The starting design is a helical minibinder of 93 residues that rests its second and fourth helices against a DUF3299 domain-containing protein from Luteolibacter pohnpeiensis. All structures and binding effects described here are computed predictions, not laboratory measurements.

Target sequence: MKMMKITYIMGCLPLLLSNVSAKANDGSVKIVTFKLLGLGSHPDGRPPIYPRSINELAGKKVKITGFVSPYDDPNHMIKLMLTEGAVGCFFCNPPEENGVVLVRFPKNAKPLKWDSDTLTIEGVFHLMGSDKNDDESNGFMYIIDDARVVK

Starting binder sequence: PSSEAFNKLVEIIDALKEKLKEEHKELLEAGKATSSERMAYIGAIAGMNFMKSQVLPQMSDEELEKMLEEVKDLDPEELQDYFLDYLEKVLNQ

A model of the two together, with the target as the first chain:
């Protein structure tokens, strides 16, 4: 009877632990720019096309700075839009679809008042269609959920 | 402080928003929504929210009654054009 078979089983445990450790680096905040988001496209009658550099951001915590346009109530914003440049009248002349980010604050967050040209936002990044039961998720190419205003 | 004209204008705007959402859904389901149409829809919805929250509350009862008279018989397309033209004028002052 050979004891060497038990030693073979113990030799595999370090590899399993190494693999688990390699996956533990998901806590970093990714910096996102409108130049990057501009690489996405939305052909007529087709789903959006995202390069790998954008697809890799899905579900991750991101940080972006942009100009603010009101979406819901400008005195009590729980939702707002960010753009690369100032937009005179968003309602009249909206920017291109790949240049808009919908920002949604948590439902228990204190609403914002629209009185700033720019904000820096941190939150969880989503692409169009990430939640089929959410009309806004199906209406915007880029969404940031569980958002907060940072510095 | 609600007036009858204010409440009726809010109802007209809410009905317009629901009509716009319904039409947008139909375009999406048919695969006919373009990027331009999606952005125009987003702009219109945000514009109607701005009308309700920032514009109507600042208007006198006389101004509200005048606006109600101008819009009460408009169809949804005319109504959208009316409110977006109004917003453009207000924001360019």
């Amino acid at each position: 009877m050979k004891m060497m078979k038990i030693t073979y089983i113990m030799g595999c445990l370090p590899l399993l632990l190494s693999n688990v450790s390699a996956k533990a680096n998901d806590g970093s905040v990714k910096i996102v720019t409108f130049k990057l988001l501009g690489l996405g496209s939305h052909p007529d009658g087709r789903p959006p096309i995202y390069p790998r550099s954008i697809n890799e951001l899905a579900g991750k915590k991101v940080k972006i700075t942009g100009f603010v346009s009101p979406y819901d109530d400008p005195n009590h914003m729980i939702k707002l839009m960010l753009t690369e440049g100032a937009v005179g009248c968003f309602f009249c002349n909206p920017p291109e679809e790949n240049g808009v980010v919908l920002v949604r604050f948590p439902k228990n967050a204190k609403p914002l008042k629209w009185d700033s040209d720019t904000l820096t936002i941190e939150g969880v990044f989503h692409l169009m269609g990430s939640d089929k039961n959410d009309d806004e998720s199906n209406g915007f190419m880029y969404i940031i959920d569980d958002a907060r205003v940072v510095k | 402080p609600s007036s009858e004209a204010f409440n009726k204008l809010v109802e007209i705007i809410d009905a317009l928003k629901e009509k716009l959402k319904e039409e947008h859904k139909e375009l999406l389901e048919a695969g006919k929504a373009t990027s331009s149409e999606r952005m125009a829809y987003i702009g219109a919805i945000a514009g109607m929210n701005f009308m309700k929250s920032q514009v109507l509350p600042q208007m006198s009862d006389e101004e509200l009654e005048k606006m109600l008279e101008e819009v009460k018989d408009l169809d949804p397309e005319e109504l959208q054009d009316y409110f977006l033209d109004y917003l453009e004028k207000v924001l360019n002052q």

Along the binder's second helix, Ser35 and Arg38 make polar contacts with target Glu97, Met39 lies against target Pro94, and Ile42, Ala46 and Phe50 cover a surface that includes target Tyr71, Phe90 and Phe91. From the fourth helix, Leu84, Leu87 and Leu91 gather around target Phe91. This design is the current lead until a variant scores above it.

What happens when the binder takes p.Lys25Arg/p.Met39Leu/p.Leu84Met?

Prediction: The variant scores below the current lead. Arg25, in the first helix, forms a salt bridge with target Asp135, and Met84 keeps the contact with target Phe91. Leu39, however, gives up target Pro94 and Val100, perhaps because a branched side chain lacks methionine's flexible reach.

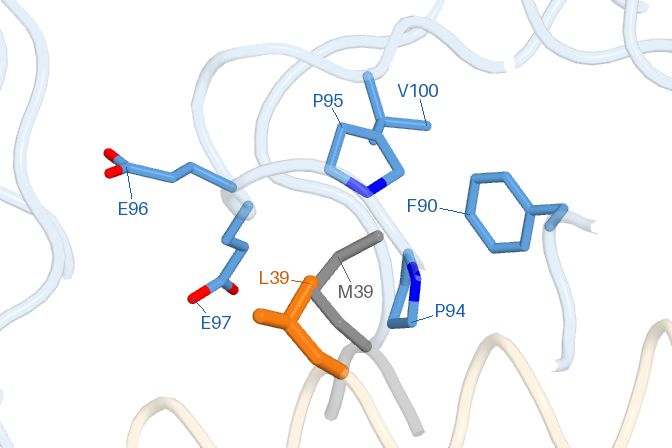
Replacement p.Met39Leu, with the old side chain gray, the new one orange, and target residues including Pro94, Glu97 and Val100 blue. Only one of the repeated predictions is pictured each time, with dashes for its possible hydrogen bonds; the text counts only contacts that most of the models share.

How does p.Leu28Glu, in the first helix, fare?

Prediction: This is a predicted gain and becomes the current lead. Leu28 has no stable partner on the target, while Glu28 just grazes target Asn138. Binder Arg38 and Ile42 pick up target Gly139, though other contacts disappear. A polar residue may suit this edge, but the contacts offer no clear explanation.

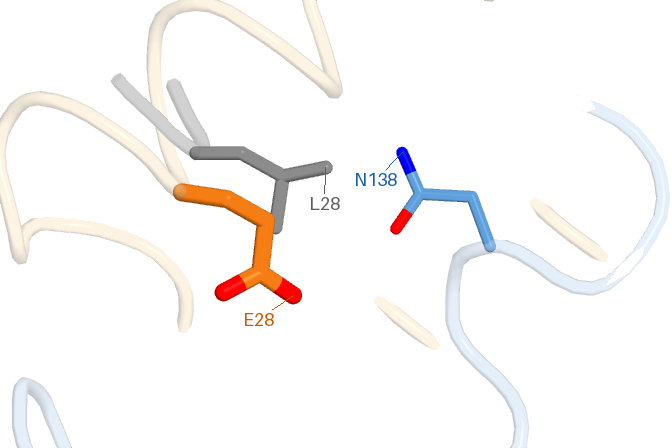
Replacement p.Leu28Glu beside target Asn138.

What follows from p.Met39Gln/p.Leu84Tyr/p.Leu87Ile?

Prediction: A large predicted loss results. Gln39 hydrogen-bonds to the backbone of target Pro95 but leaves target Glu96. Tyr84 presses against target Phe91 and Cys92, and Ile87 stays on Phe91, while binder Leu91 loses that ring. Polarity at 39 or bulk at 84 could be responsible, but neither is tested alone.

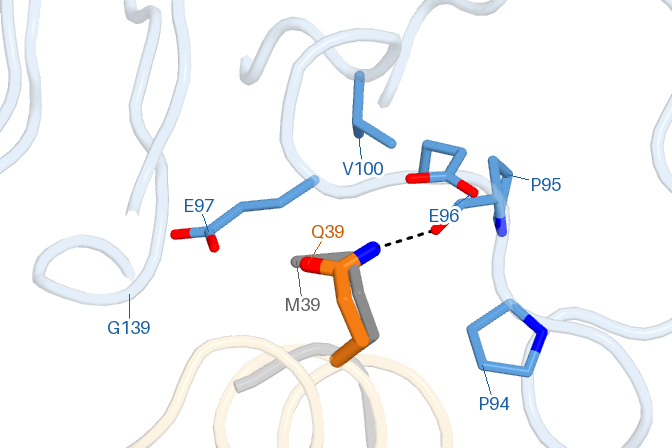
Replacement p.Met39Gln with target Pro94, Pro95, Glu96 and Glu97.

What about p.Arg38Ser/p.Gly43Leu/p.Gln54Leu, all in the second helix?

Prediction: The variant scores far below the current lead. Short, uncharged Ser38 loses arginine's salt bridge to target Glu97 and hydrogen bond to target His42, and Leu54 drops a hydrogen bond to target Asp73. Leu43 meets target Met81, Phe90, Phe91 and Pro94, but binder Ile42 loses Phe90, which may indicate crowding.

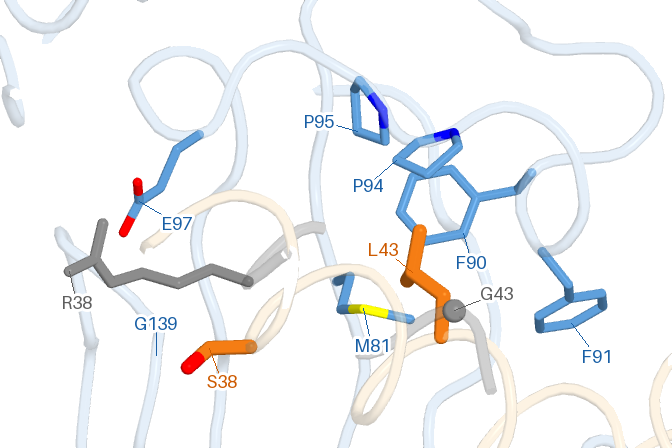
Replacements p.Gly43Leu/p.Arg38Ser with target Met81, Phe90, Phe91, Pro94 and Glu97.

Does removing a methyl group with p.Ala46Gly matter?

Prediction: The replacement is predicted to be harmless, scoring about level, and is not kept. Alanine rests on target Tyr71, whereas glycine only brushes Tyr71 and Phe91. Shifts elsewhere may balance out: binder Met39 gains target Phe90 and Val100, while binder Leu87 loses target Phe91.

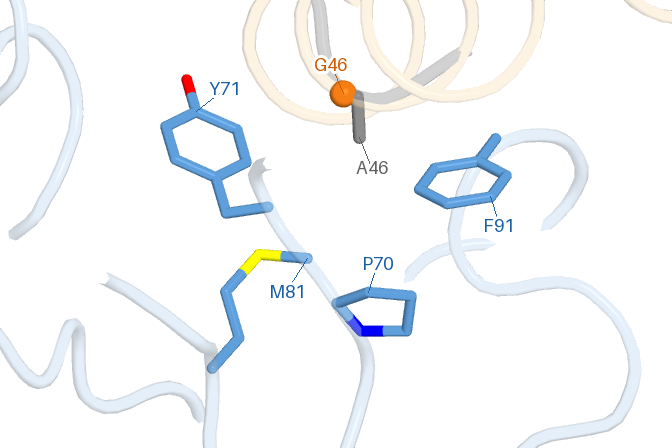
Replacement p.Ala46Gly near target Pro70, Tyr71, Met81 and Phe91.

How does the design respond to p.Glu28Val/p.Gly43Ile/p.Leu91Ala?

Prediction: The combination is predicted to be very harmful. Val28 settles against target Asn138, and Ala91 trades target Phe91 for Cys89. Ile43 contacts target Phe91 and Pro94 as binder Met39 loses that proline. A large side chain in glycine's place may displace its neighbours, although the other replacements could share the blame.

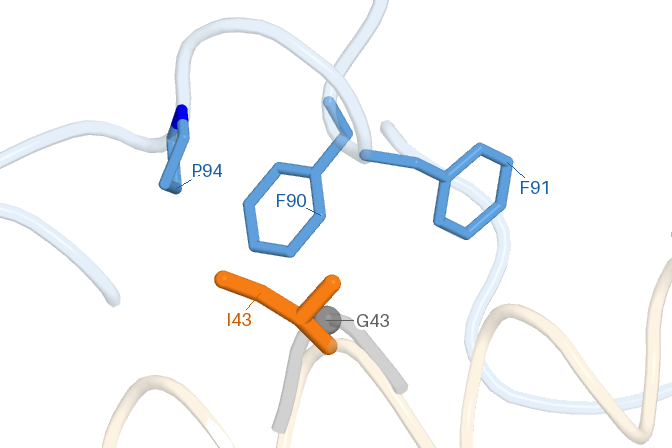
Replacement p.Gly43Ile facing target Phe90, Phe91 and Pro94.

What does p.Gly47Met/p.Asn49Phe/p.Phe50Met do farther along the second helix?

Prediction: It brings a predicted loss. Phe49 lies against target Tyr71, Asp72 and Glu136 but cannot make asparagine's hydrogen bond to the Tyr71 backbone. Met50 contacts target Pro74 in place of Phe91, which binder Leu87 and Leu91 also release. Met47 now touches that ring more fully, apparently without making up the difference.

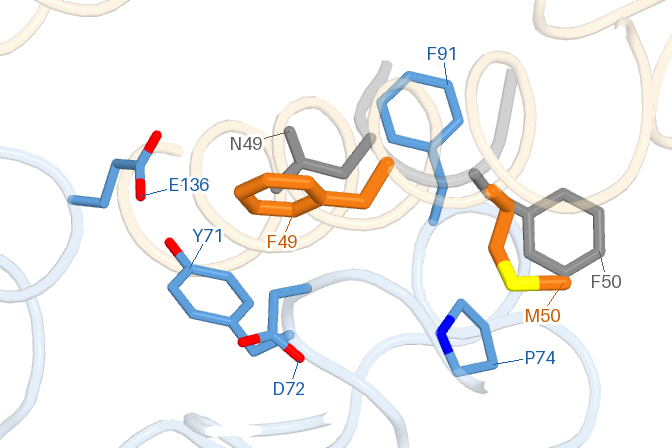
Replacements p.Asn49Phe/p.Phe50Met with target Tyr71, Asp72, Pro74, Phe91 and Glu136.

Where does p.Ala46Gly/p.Ser53Asn/p.Gln54Leu land?

Prediction: It scores above the current lead, and all three replacements carry forward. Asn53 retains serine's contact with target Asp73, and its longer amide side chain adds a hydrogen bond to the backbone of target Asp72. Leu54 forfeits the hydrogen bond to Asp73 but offers target Pro74 a nonpolar partner. Since Gly46 is neutral alone, positions 53 and 54 are the likelier contributors.

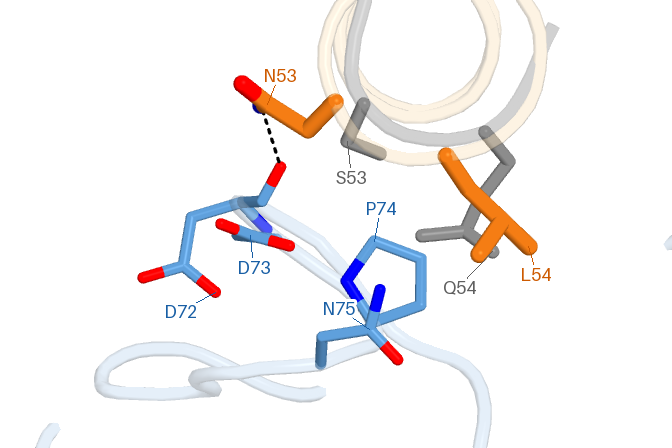
Replacements p.Ser53Asn/p.Gln54Leu along target Asp72, Asp73, Pro74 and Asn75.

What is the effect of p.Phe6Tyr/p.Gly31Asn/p.Gly46Asn?

Prediction: The set is predicted to be harmful. Binder position 6 stays off the interface, and loop position 31 still only skims target Gly45. Asn46 gains hydrogen bonds to the backbone of target Pro70 and Tyr71, while binder Phe50 loses target Trp114. Burying an amide beside aromatic rings may cost more than those bonds return.

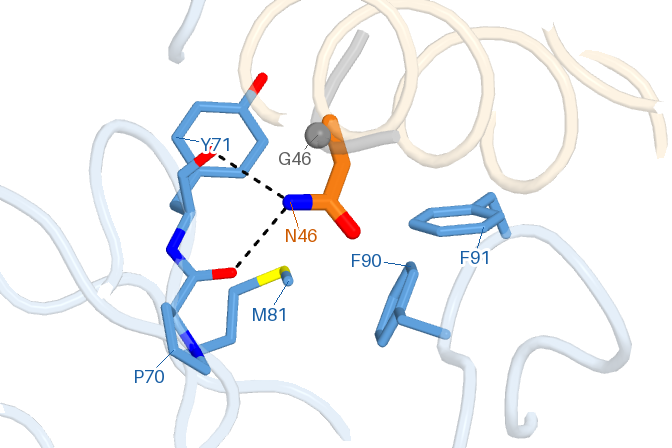
Replacement p.Gly46Asn with target Pro70, Tyr71 and Phe91.

And an aromatic ring at the same position, p.Gly46Phe?

Prediction: There is little change, so the current lead stands. Phe46 reaches target Pro70, Met81, Phe90 and Phe91, well beyond glycine's light touch, but binder Met39 loses target Phe90, Pro95 and Glu96. The new packing seems to be paid for elsewhere.

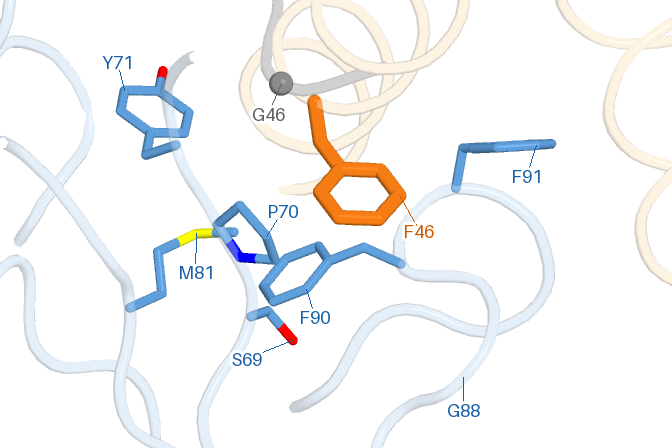
Replacement p.Gly46Phe among target Pro70, Met81, Phe90 and Phe91.

How does p.Ser35Arg/p.Asn53Asp/p.Leu84Val compare?

Prediction: The predicted loss is large. Arg35 gains a salt bridge to target Glu96 and a backbone hydrogen bond to target Asp44, but serine's bonds to target His42 and Glu97 vanish. Asp53 lets go of target Asp72 and Asp73, plausibly because like charges repel. The shorter Val84 touches target Cys92 instead of Phe91.

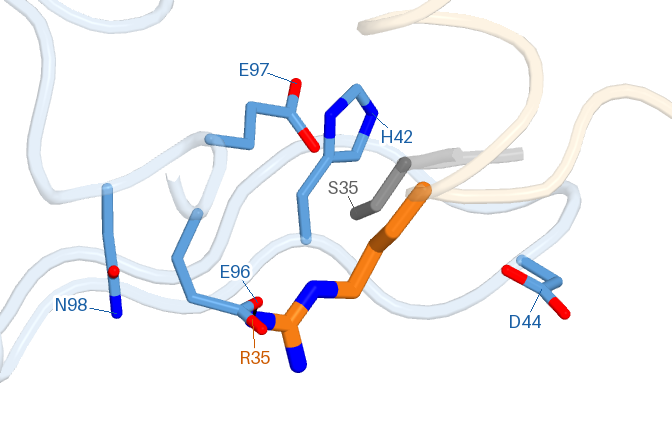
Replacement p.Ser35Arg with target His42, Asp44, Glu96 and Glu97.

What comes of p.Arg38Lys/p.Asn53Asp/p.Leu54Phe?

Prediction: This variant scores below the current lead. Lys38 preserves the positive charge and the salt bridge to target Glu97, but not the hydrogen bond to target His42. Asp53 again finds no lasting partner, and Phe54 moves from target Pro74 to Asp72 and Asp73, probably a poorer match for a nonpolar ring.

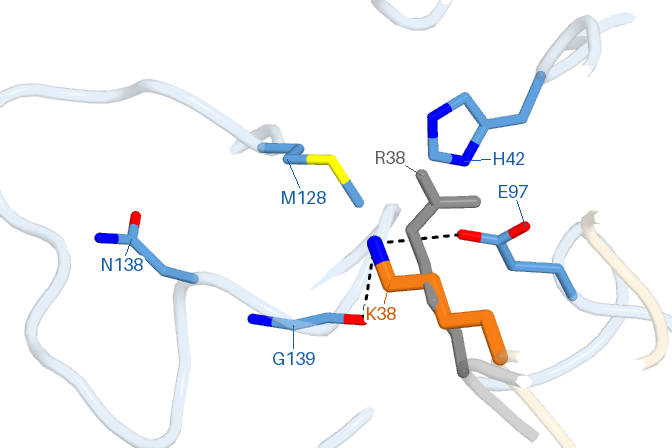
Replacement p.Arg38Lys near target His42, Glu97 and Gly139.

Does p.Gly31Leu, in the loop before the second helix, make a difference?

Prediction: It is essentially neutral and is not adopted. Like glycine, leucine makes only glancing contact with target Gly45, so its extra nonpolar surface appears to go unused.

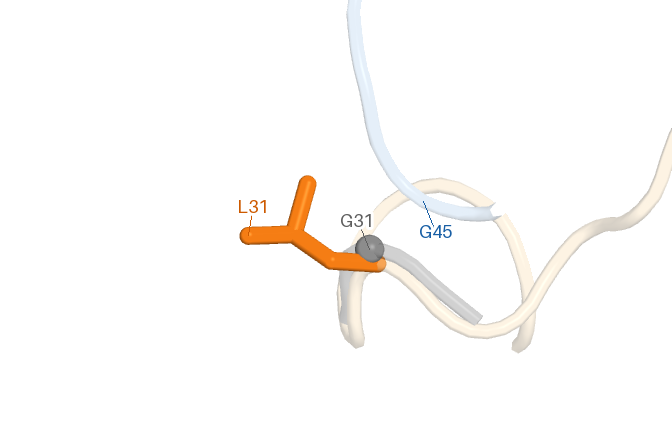
Replacement p.Gly31Leu beside target Gly45.

What happens with p.Ile42Thr/p.Asn49Tyr/p.Leu54Gln?

Prediction: Together they give a predicted loss. Ile42 spans target Tyr71, Phe90, Gly139 and Phe140, whereas the smaller, more polar threonine holds only Phe140. Tyr49 swaps the hydrogen bond to the target Tyr71 backbone for one to target Asp135, and Gln54 leaves target Pro74. Thinner cover of the aromatic patch is one plausible cause.

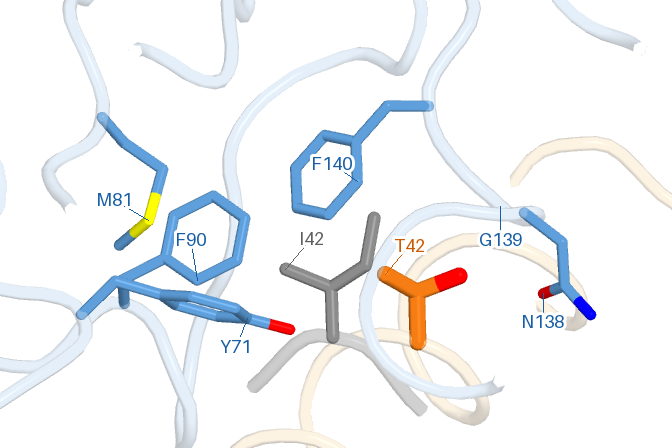
Replacement p.Ile42Thr with target Tyr71, Phe90, Gly139 and Phe140.

How does p.Ala30Ser/p.Gly46Ala/p.Leu54Tyr turn out?

Prediction: It scores about the same as the current lead, which stays. Binder position 30 remains out of contact, Ala46 rests on target Tyr71 and Phe91, and Tyr54 keeps target Pro74 while adding Asn75. Lost contacts, such as that of binder Ile45 with target Tyr71, may offset these additions.

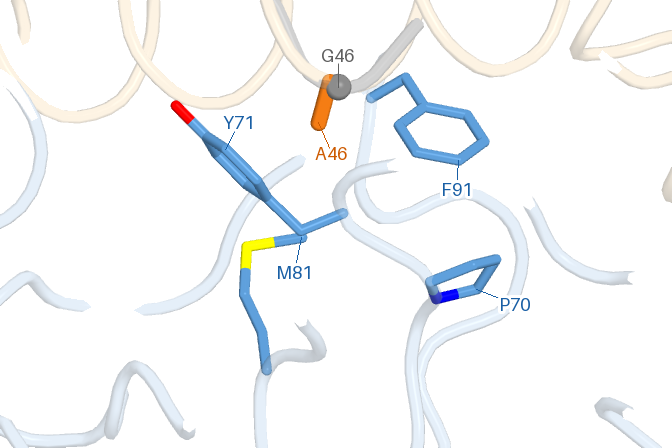
Replacement p.Gly46Ala near target Pro70, Tyr71, Met81 and Phe91.

What does p.Gly43Ala/p.Gln80Asn/p.Leu87Ile do?

Prediction: The set is predicted to be helpful and becomes the current lead. Where glycine hardly reaches the target, Ala43 nestles against target Phe91 and Pro94. In the fourth helix, position 80 remains off the interface and Ile87 only grazes target Cys89 and Phe91. A methyl group at 43 may fill a space too tight for leucine or isoleucine, though no variant isolates it.

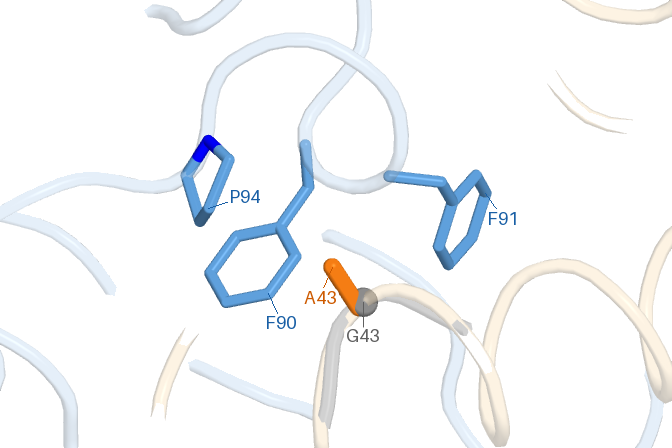
Replacement p.Gly43Ala facing target Phe90, Phe91 and Pro94.

This last variant is the best overall and scores far above the starting design, with a confidently predicted interface. It carries p.Leu28Glu/p.Gly43Ala/p.Ala46Gly/p.Ser53Asn/p.Gln54Leu/p.Gln80Asn/p.Leu87Ile.

Final binder sequence: PSSEAFNKLVEIIDALKEKLKEEHKELEEAGKATSSERMAYIAAIGGMNFMKNLVLPQMSDEELEKMLEEVKDLDPEELNDYFLDYIEKVLNQ

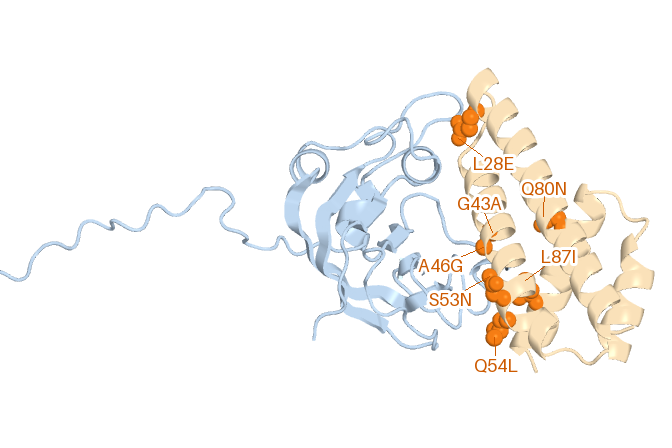
The whole final complex, with the target pale blue, the binder pale orange, and side chains that differ from the start as orange spheres.

For this target, the predictions favor a second helix with a nonpolar middle and polar anchors on either side. At one end, binder Ser35 and Arg38 engage target His42 and Glu97. At the other, the neutral amides of binder Asn49 and Asn53 bond to the target backbone at Tyr71 and Asp72, and binder Leu54 rests on target Pro74. Between them, binder Met39, Ile42 and Phe50 supply flexible, branched and aromatic side chains for the surface around target Phe90 and Phe91, supported by binder Leu84 from the fourth helix. The predictions also favor a small alanine at binder position 43 and glutamate at 28, while 46 tolerates glycine, alanine or phenylalanine.

The cautions are less certain, because they come from combined replacements. The predictions lean against bulk at binder position 43, negative charge at 53, aromatic rings at 49, polar side chains at 39, 42 or 46, and giving up the hydrogen bonds at 35 and 38. They favor added contacts that leave these anchors in place.